Antibody Fv design against a PqqD family protein

The target is a PqqD family protein from Victivallales, possibly a single domain of it.

Target sequence: MTRAGFSAIYRDEKEIGAILFNAETGESYGLNPVAKAIWEGASAGVGREGIFEMLRQRFAGVPESARNDIDELINMLLNKGFLQNVPENNGGI

Starting heavy and light chains, each numbered sequentially: VH: EVQLVESGPALVKPTQTLTLTCSFSGFSLNTGGNSLSWIRQPPGKALEWLALIGYYAGSDYITYSSSLKTRLTISKDTSKSQVVLTMTNMDPVDTATYYCARTEDERFFSYFAFDLWGRGTLVTVSS VL: QPVLTQPPSASGTPGQRVTISCSGSSSNIGIELVSWYQQVPGTAPKLLIYGNNKRPSGVPDRFSGSKSATSASLAISGLQSEDEADYYCAALDSTDGVEWVFGGGTKLTVL

Predicted starting complex, target first:
Amino acid sequence: MTRAGFSAIYRDEKEIGAILFNAETGESYGLNPVAKAIWEGASAGVGREGIFEMLRQRFAGVPESARNDIDELINMLLNKGFLQNVPENNGGI
Amino acid sequence: EVQLVESGPALVKPTQTLTLTCSFSGFSLNTGGNSLSWIRQPPGKALEWLALIGYYAGSDYITYSSSLKTRLTISKDTSKSQVVLTMTNMDPVDTATYYCARTEDERFFSYFAFDLWGRGTLVTVSS
Amino acid sequence: QPVLTQPPSASGTPGQRVTISCSGSSSNIGIELVSWYQQVPGTAPKLLIYGNNKRPSGVPDRFSGSKSATSASLAISGLQSEDEADYYCAALDSTDGVEWVFGGGTKLTVL
Repeated sequence: MTRAGFSAIYRDEKEIGAILFNAETGESYGLNPVAKAIWEGASAGVGREGIFEMLRQRFAGVPESARNDIDELINMLLNKGFLQNVPENNGGI
Repeated sequence: EVQLVESGPALVKPTQTLTLTCSFSGFSLNTGGNSLSWIRQPPGKALEWLALIGYYAGSDYITYSSSLKTRLTISKDTSKSQVVLTMTNMDPVDTATYYCARTEDERFFSYFAFDLWGRGTLVTVSS
Repeated sequence: QPVLTQPPSASGTPGQRVTISCSGSSSNIGIELVSWYQQVPGTAPKLLIYGNNKRPSGVPDRFSGSKSATSASLAISGLQSEDEADYYCAALDSTDGVEWVFGGGTKLTVL
């Protein structure tokens, strides 16, 4: 389970995607529309399977391999400080 | 090899409709991760962005310059690996080199920038 | 319409450091990612900097970008004669939806 990193700043760029800015490191990244959707889920604490189902509802033609993409992006965002791990309890999803 | 090649008429009369084609190779607009823009440059003047078309997760997305959107249409022909720009009611002030340019995503991260440009095609609008 | 403002010209001698400014507003540079392009006369633009300060593969590290508030800057250290070109900044602008805007360009002369 993840949430937004303490220093993460998010800007919605509508149909183009989004921008993430780390106020601590000064790093900025542009997210494409699918990555934006993954960020929105992960930053709000939605689990990886919930994010996959959200992508299938919002986008056409989402393959099973998108599960690996979700996992990879979450790990990259954790490493860059845009996400942080939150201890899971019995009510986690 | 990744390439963009612009084509279209070199000369257009005022009031006519301009149609420009960008032929692309070495990447896809059907599987996500790329978008194409049209950008123009009048002789000796600055660059001006016109329109963008991209594809993500089964959907196209299109954005136009707000000042020119009533004159512009961008579309793609996936069977020919082409993007087409149509600009109505041409005027001598529209004389410019017209470029096709790509924004590539590196998996999840978009450059939000034009990382690959065609060589451009000069369009002169004159009677 | 929103316009990013650049000085029309800049100059330096080989080996020097030169900077090119790009002034915008809160609707563009203040909140959006900045990119920079080099255009050698008679050729298409080439991307130098994206994401405010990132270099694509193949761009020498003597090119660097930064931004503060509503302004951005391109710095070229160790100036070389082949750096003589036009330089443009660009960003998204949010005034009327989301669209790209460019600076007016700066002609760099290497003396």

All structures here are predicted, and every statement about binding is computed from them rather than measured.

Step 1. Heavy F112→M replaces a ring lying against target E13, I16 through I19 and G30, while light E32→Y removes a salt bridge to target R11. The pair is predicted to weaken binding sharply. No reliable complex emerges, so contacts cannot show which mutation matters more.

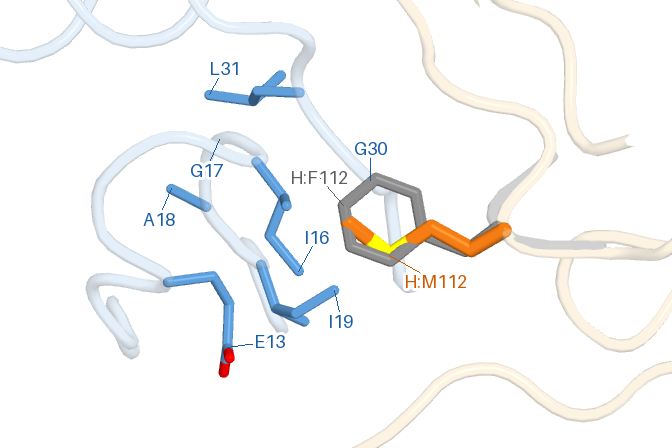
Heavy F112→M near target I16, I19 and G30, with the old side chain gray, the new one orange and target residues blue. In every panel, a dashed line is a polar contact in that particular model; some don't hold up in repeat predictions, and the text doesn't count them.

Step 2. Heavy R107→N and F108→W alter neighbors in CDR-H3. The arginine forms salt bridges with target D69 and E72, and the phenylalanine rests against those residues, L73 and M76. Predicted binding weakens. The salt bridges vanish and the tryptophan shifts toward target V34, A35 and I38, suggesting that lost charge pairing, extra bulk or both are costly.

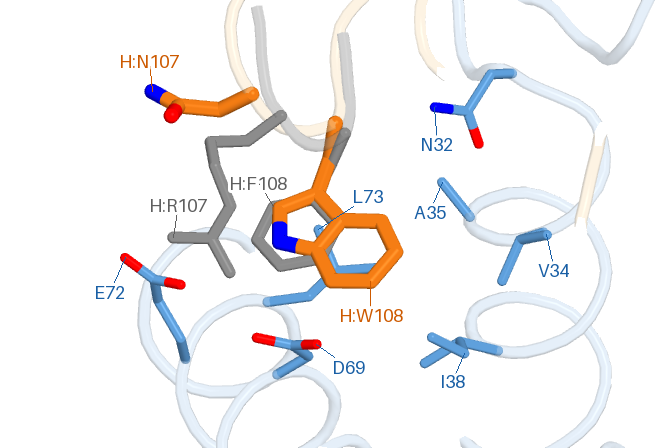
Heavy R107→N and F108→W near target N32, D69, E72 and L73.

Step 3. Heavy R107→Y and F108→A change the same residues, which also hydrogen-bond to target N32 through their backbones. Binding is again predicted to weaken. Tyrosine reaches target M76 and alanine touches L73, but the salt bridges and both residues' bonds to N32 disappear, probably loosening the loop's hold.

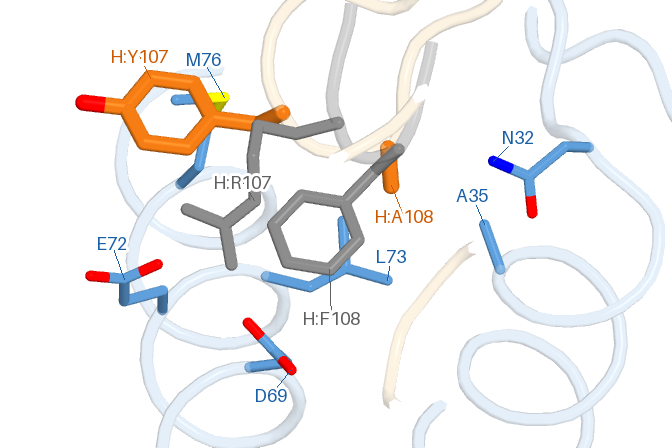
Heavy R107→Y and F108→A near target N32, D69, E72, L73 and M76.

Step 4. Heavy T103→Q and E104→A change residues without steady target contacts, and heavy F109→V replaces a ring touching target Y29, L31 and M76. The model predicts weaker binding. Valine only grazes target Y29 and G30 and is probably too short to cover this hydrophobic patch, though the other mutations may contribute.

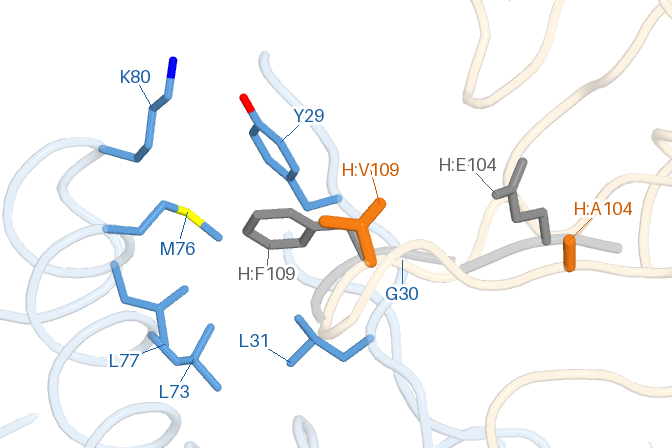
Heavy F109→V and E104→A, with target Y29, L31 and M76.

Step 5. Heavy D105→R replaces a hydrogen-bond partner of target N32, and light E32→N neutralizes the partner of target R11. Together they are predicted to weaken binding. Arginine finds no lasting contact, and asparagine merely brushes target E13 and I19. Giving up these polar interactions without replacements is the likely cost.

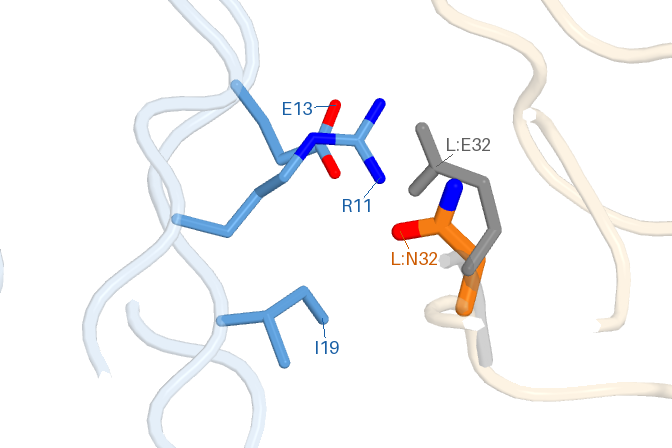
Light E32→N near target R11, E13 and I19.

Step 6. Heavy F108→K and F109→P replace the adjacent rings covering target Y29, L31, L73 and M76. Predicted binding falls steeply, and the antibody has no dependable placement. Lysine may suit the greasy surface poorly, and proline may distort the backbone that meets target N32.

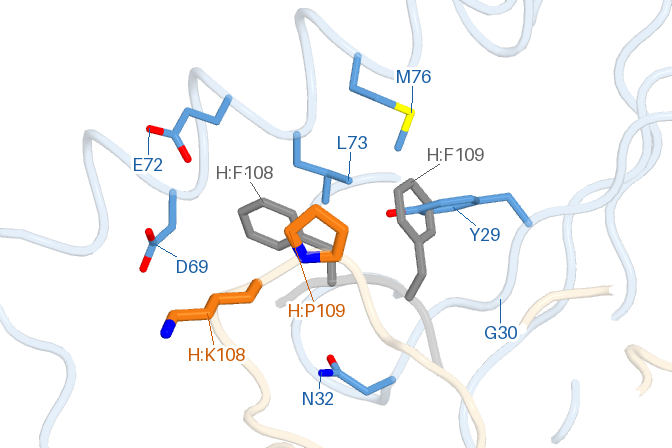
Heavy F108→K and F109→P, with target Y29, N32, L73 and M76.

Step 7. Heavy R107→K keeps a positive charge facing target D69 and E72. Light E32→S removes an acid that pairs with target R11 but also sits close to target E13. The combination is predicted to strengthen binding and becomes the parent sequence. Lysine retains the salt bridges, while serine and the light S27 backbone hydrogen-bond to target R11. Keeping hold of R11 without repelling E13 plausibly helps, although neither mutation is tested alone.

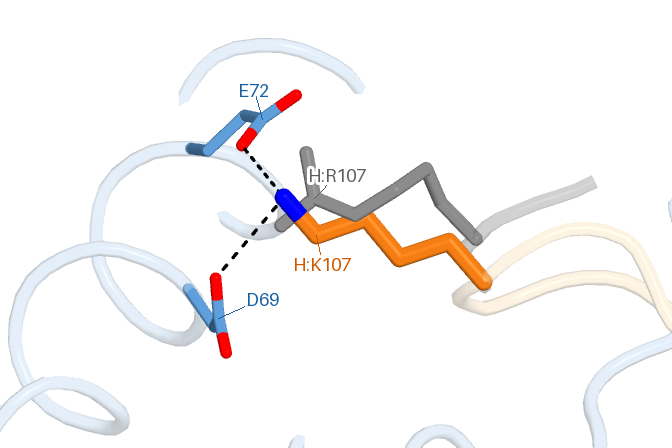
Heavy R107→K beside target D69 and E72.

Step 8. Heavy Y61→H changes a ring touching target E15 and I16, and heavy F112→E replaces the one against target I16, I19 and G30. A large weakening of binding is predicted. Histidine keeps only E15, and the glutamate lands near target E13, probably adding repulsion to the loss of hydrophobic contact. Light I31 also leaves target I19, F21 and S28.

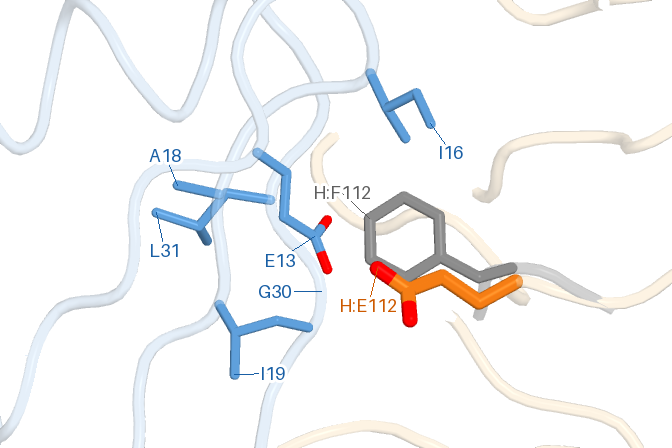
Heavy F112→E near target E13, I16, I19 and G30.

Step 9. Heavy G58→W enlarges a residue with no steady contact, heavy S110→T alters one bonded backbone to backbone with target G30, and light V98→T changes one touching target E13, K14 and I16. Predicted binding strengthens, and all three enter the parent sequence. Tryptophan reaches target V34, G61 through P63 and A66. Heavy T110 keeps its bond and fits against target G30, while light T98 hydrogen-bonds to the side chain and backbone of target E13. Added surface and a hydroxyl suited to that acid may each contribute.

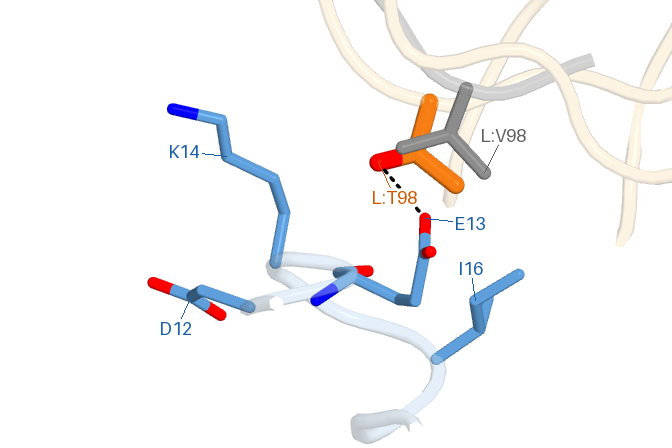
Light V98→T beside target D12, E13, K14 and I16.

Step 10. Heavy E104→K reverses a charge that makes no steady contact, and light I31→R replaces a residue that touches target I19 and bonds through its backbone to target S28. These mutations are predicted to weaken binding. Lysine stays unengaged, while arginine pairs with target E13 and bonds to the D12 backbone. The new polar contacts apparently fail to repay those lost.

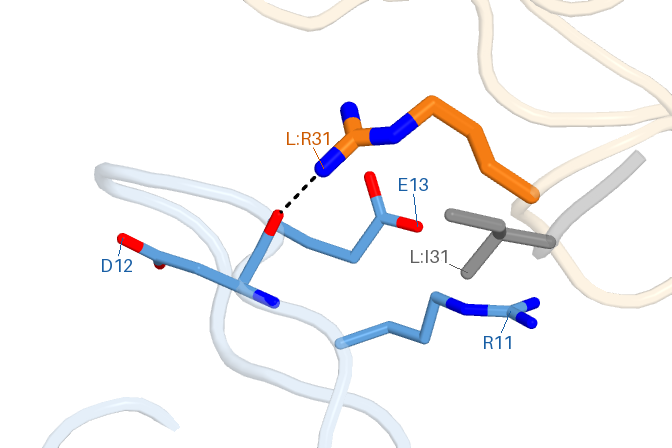
Light I31→R near target R11, D12 and E13, with the old binder overlaid on the new pose.

Step 11. Heavy K107→R restores the original partner of target D69 and E72, and light L33→I reshapes a residue touching target S28. Binding is predicted to be weaker than for the parent sequence. Arginine keeps the salt bridges and isoleucine adds target Y29, so the contacts do not explain the decline.

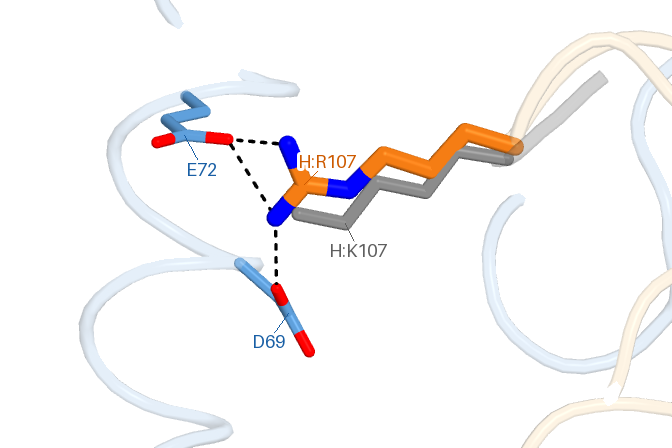
Heavy K107→R beside target D69 and E72.

Step 12. Heavy W58→G removes the ring against target V34 and the G61 region, and light T98→Y replaces a hydrogen-bond partner of target E13. The prediction is for weaker binding. Glycine just skims target A60. Tyrosine bonds to the target D12 backbone but gives up the E13 bonds and I16 contact, which may account for part of the loss.

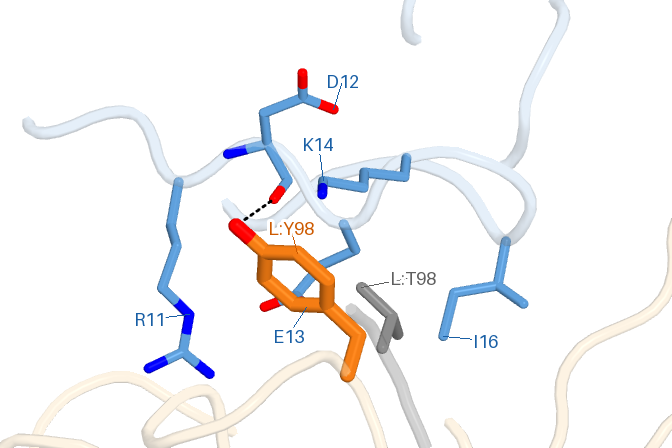
Light T98→Y near target D12, E13, K14 and I16.

Step 13. Heavy W58→D replaces that same ring with a small acid, and heavy E106→G removes a side chain from a residue only lightly touching target N32. This is predicted to strengthen binding, and both mutations join the parent sequence. Aspartate contacts target A60, while the glycine backbone and heavy Y56 gain hydrogen bonds to target N32. Glycine may let the loop settle around N32, and the tryptophan's broad contact appears dispensable in this setting.

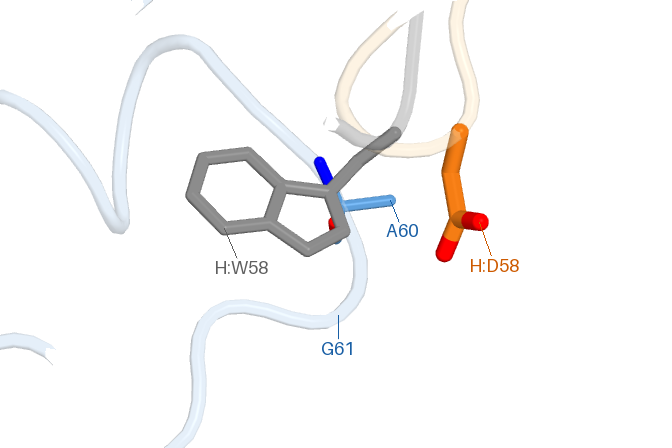
Heavy W58→D near target A60 and G61, with the old binder overlaid on the new pose.

Step 14. Heavy F109→V shortens the residue covering target Y29, L31, L73 and M76, and heavy F112→Y adds a hydroxyl to the ring against target I16, I19 and G30. Modelled binding weakens. Tyrosine bonds to the backbones of target I16, A18 and L31, but valine retains only Y29. As in step 4, the uncovered patch is a likely cause, leaving the tyrosine's own effect unresolved.

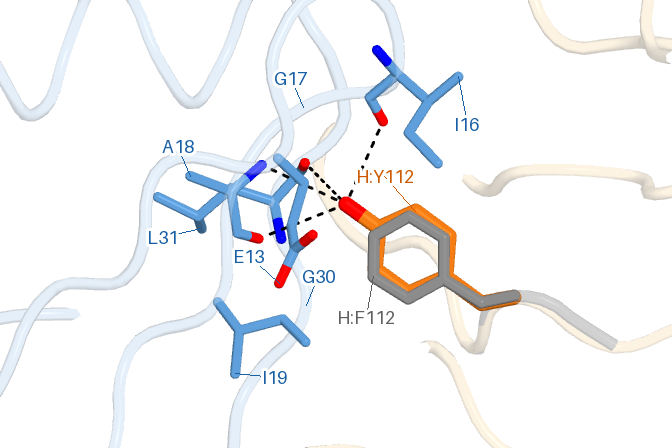
Heavy F112→Y near target I16, A18, I19 and L31.

Step 15. Heavy F112→T replaces the ring against target I16, I19 and G30. It comes with light S27→Y, whose backbone bonds to target R11, and light L92→N, which touches target E13 and I16. The set is predicted to weaken binding greatly, and no trustworthy pose results. Stripping hydrophobic cover from I16 on both chains is a plausible cause.

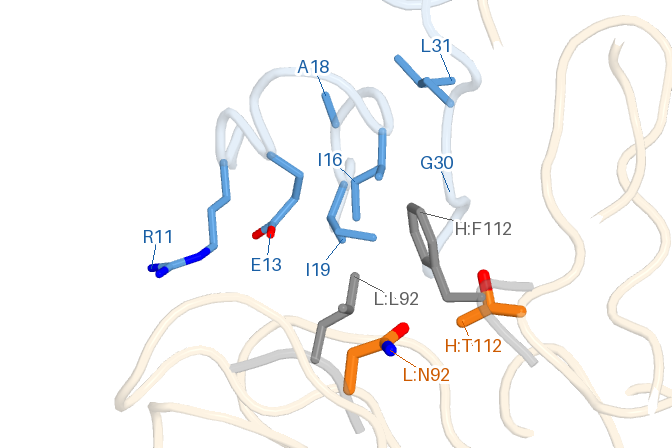
Heavy F112→T and light L92→N, with target E13, I16 and I19.

Step 16. Heavy Y61→F removes the hydroxyl from a ring touching target E15, I16 and P33, and light S32→A removes one bonded to target R11. Predicted binding is essentially unchanged, and the parent sequence stays. Phenylalanine keeps E15 and I16, while alanine sits loosely by target R11 and I19. Neither hydroxyl seems essential, hinting that the serine's value in step 7, if any, lies in removing the acid.

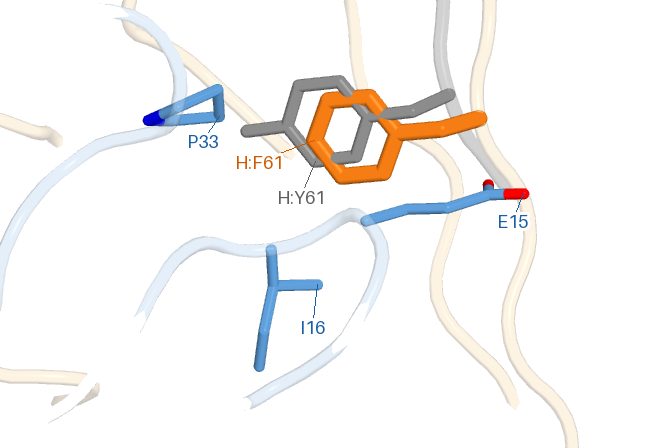
Heavy Y61→F beside target E15, I16 and P33.

Step 17. Heavy F112→I puts a branched side chain where the ring meets target I16, I19 and G30. Light I31→E changes a residue contacting target R11, I19, F21 and S28. Binding is predicted to weaken severely. Isoleucine misses I16, and glutamate forms a salt bridge with R11 but abandons the other contacts. Heavy Y56 also loses its bond to target N32. Charge pairing again seems a poor substitute for hydrophobic fit here.

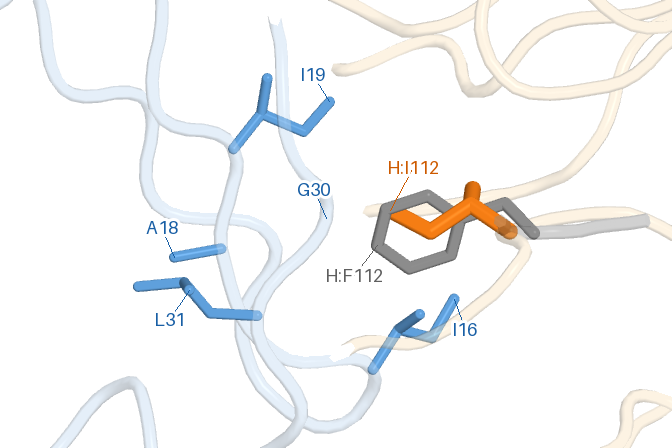
Heavy F112→I near target I16, I19 and G30.

The best design overall comes from step 13. It carries heavy G58→D, E106→G, R107→K and S110→T with light E32→S and V98→T. Its modelled interface is confident, and it is predicted to bind far more strongly than the start.

Final sequence: VH: EVQLVESGPALVKPTQTLTLTCSFSGFSLNTGGNSLSWIRQPPGKALEWLALIGYYADSDYITYSSSLKTRLTISKDTSKSQVVLTMTNMDPVDTATYYCARTEDGKFFTYFAFDLWGRGTLVTVSS VL: QPVLTQPPSASGTPGQRVTISCSGSSSNIGISLVSWYQQVPGTAPKLLIYGNNKRPSGVPDRFSGSKSATSASLAISGLQSEDEADYYCAALDSTDGTEWVFGGGTKLTVL

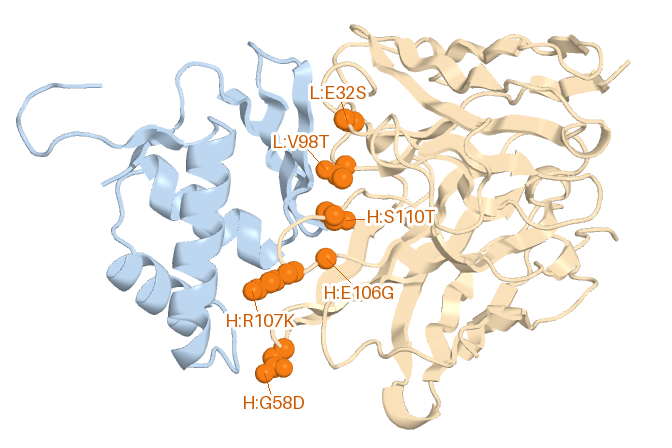
The final complex, with the target pale blue, the binder pale orange and side chains that differ from the start as orange spheres.

The predictions favor an interface led by CDR-H3, although every step combines mutations and individual preferences remain inferences. Phenylalanines at heavy 108 and 109 cover target Y29, L31, L73 and M76. Another at heavy 112 meets target I16, I19 and G30, and every nonaromatic replacement there accompanies a large predicted loss. Heavy 107 favors a positive charge, here lysine, facing target D69 and E72. Backbone hydrogen bonds from heavy 106 through 108 hold target N32, helped by the heavy Y56 contact, and heavy T110 bonds to target G30.

On the light chain, the predictions favor isoleucine at 31 against target I19 and F21, a small neutral residue at 32, and threonine at 98 beside target E13. Avoid shrinking the CDR-H3 rings, placing acids near target E13, or trading hydrophobic contacts on the target's strands for new salt bridges.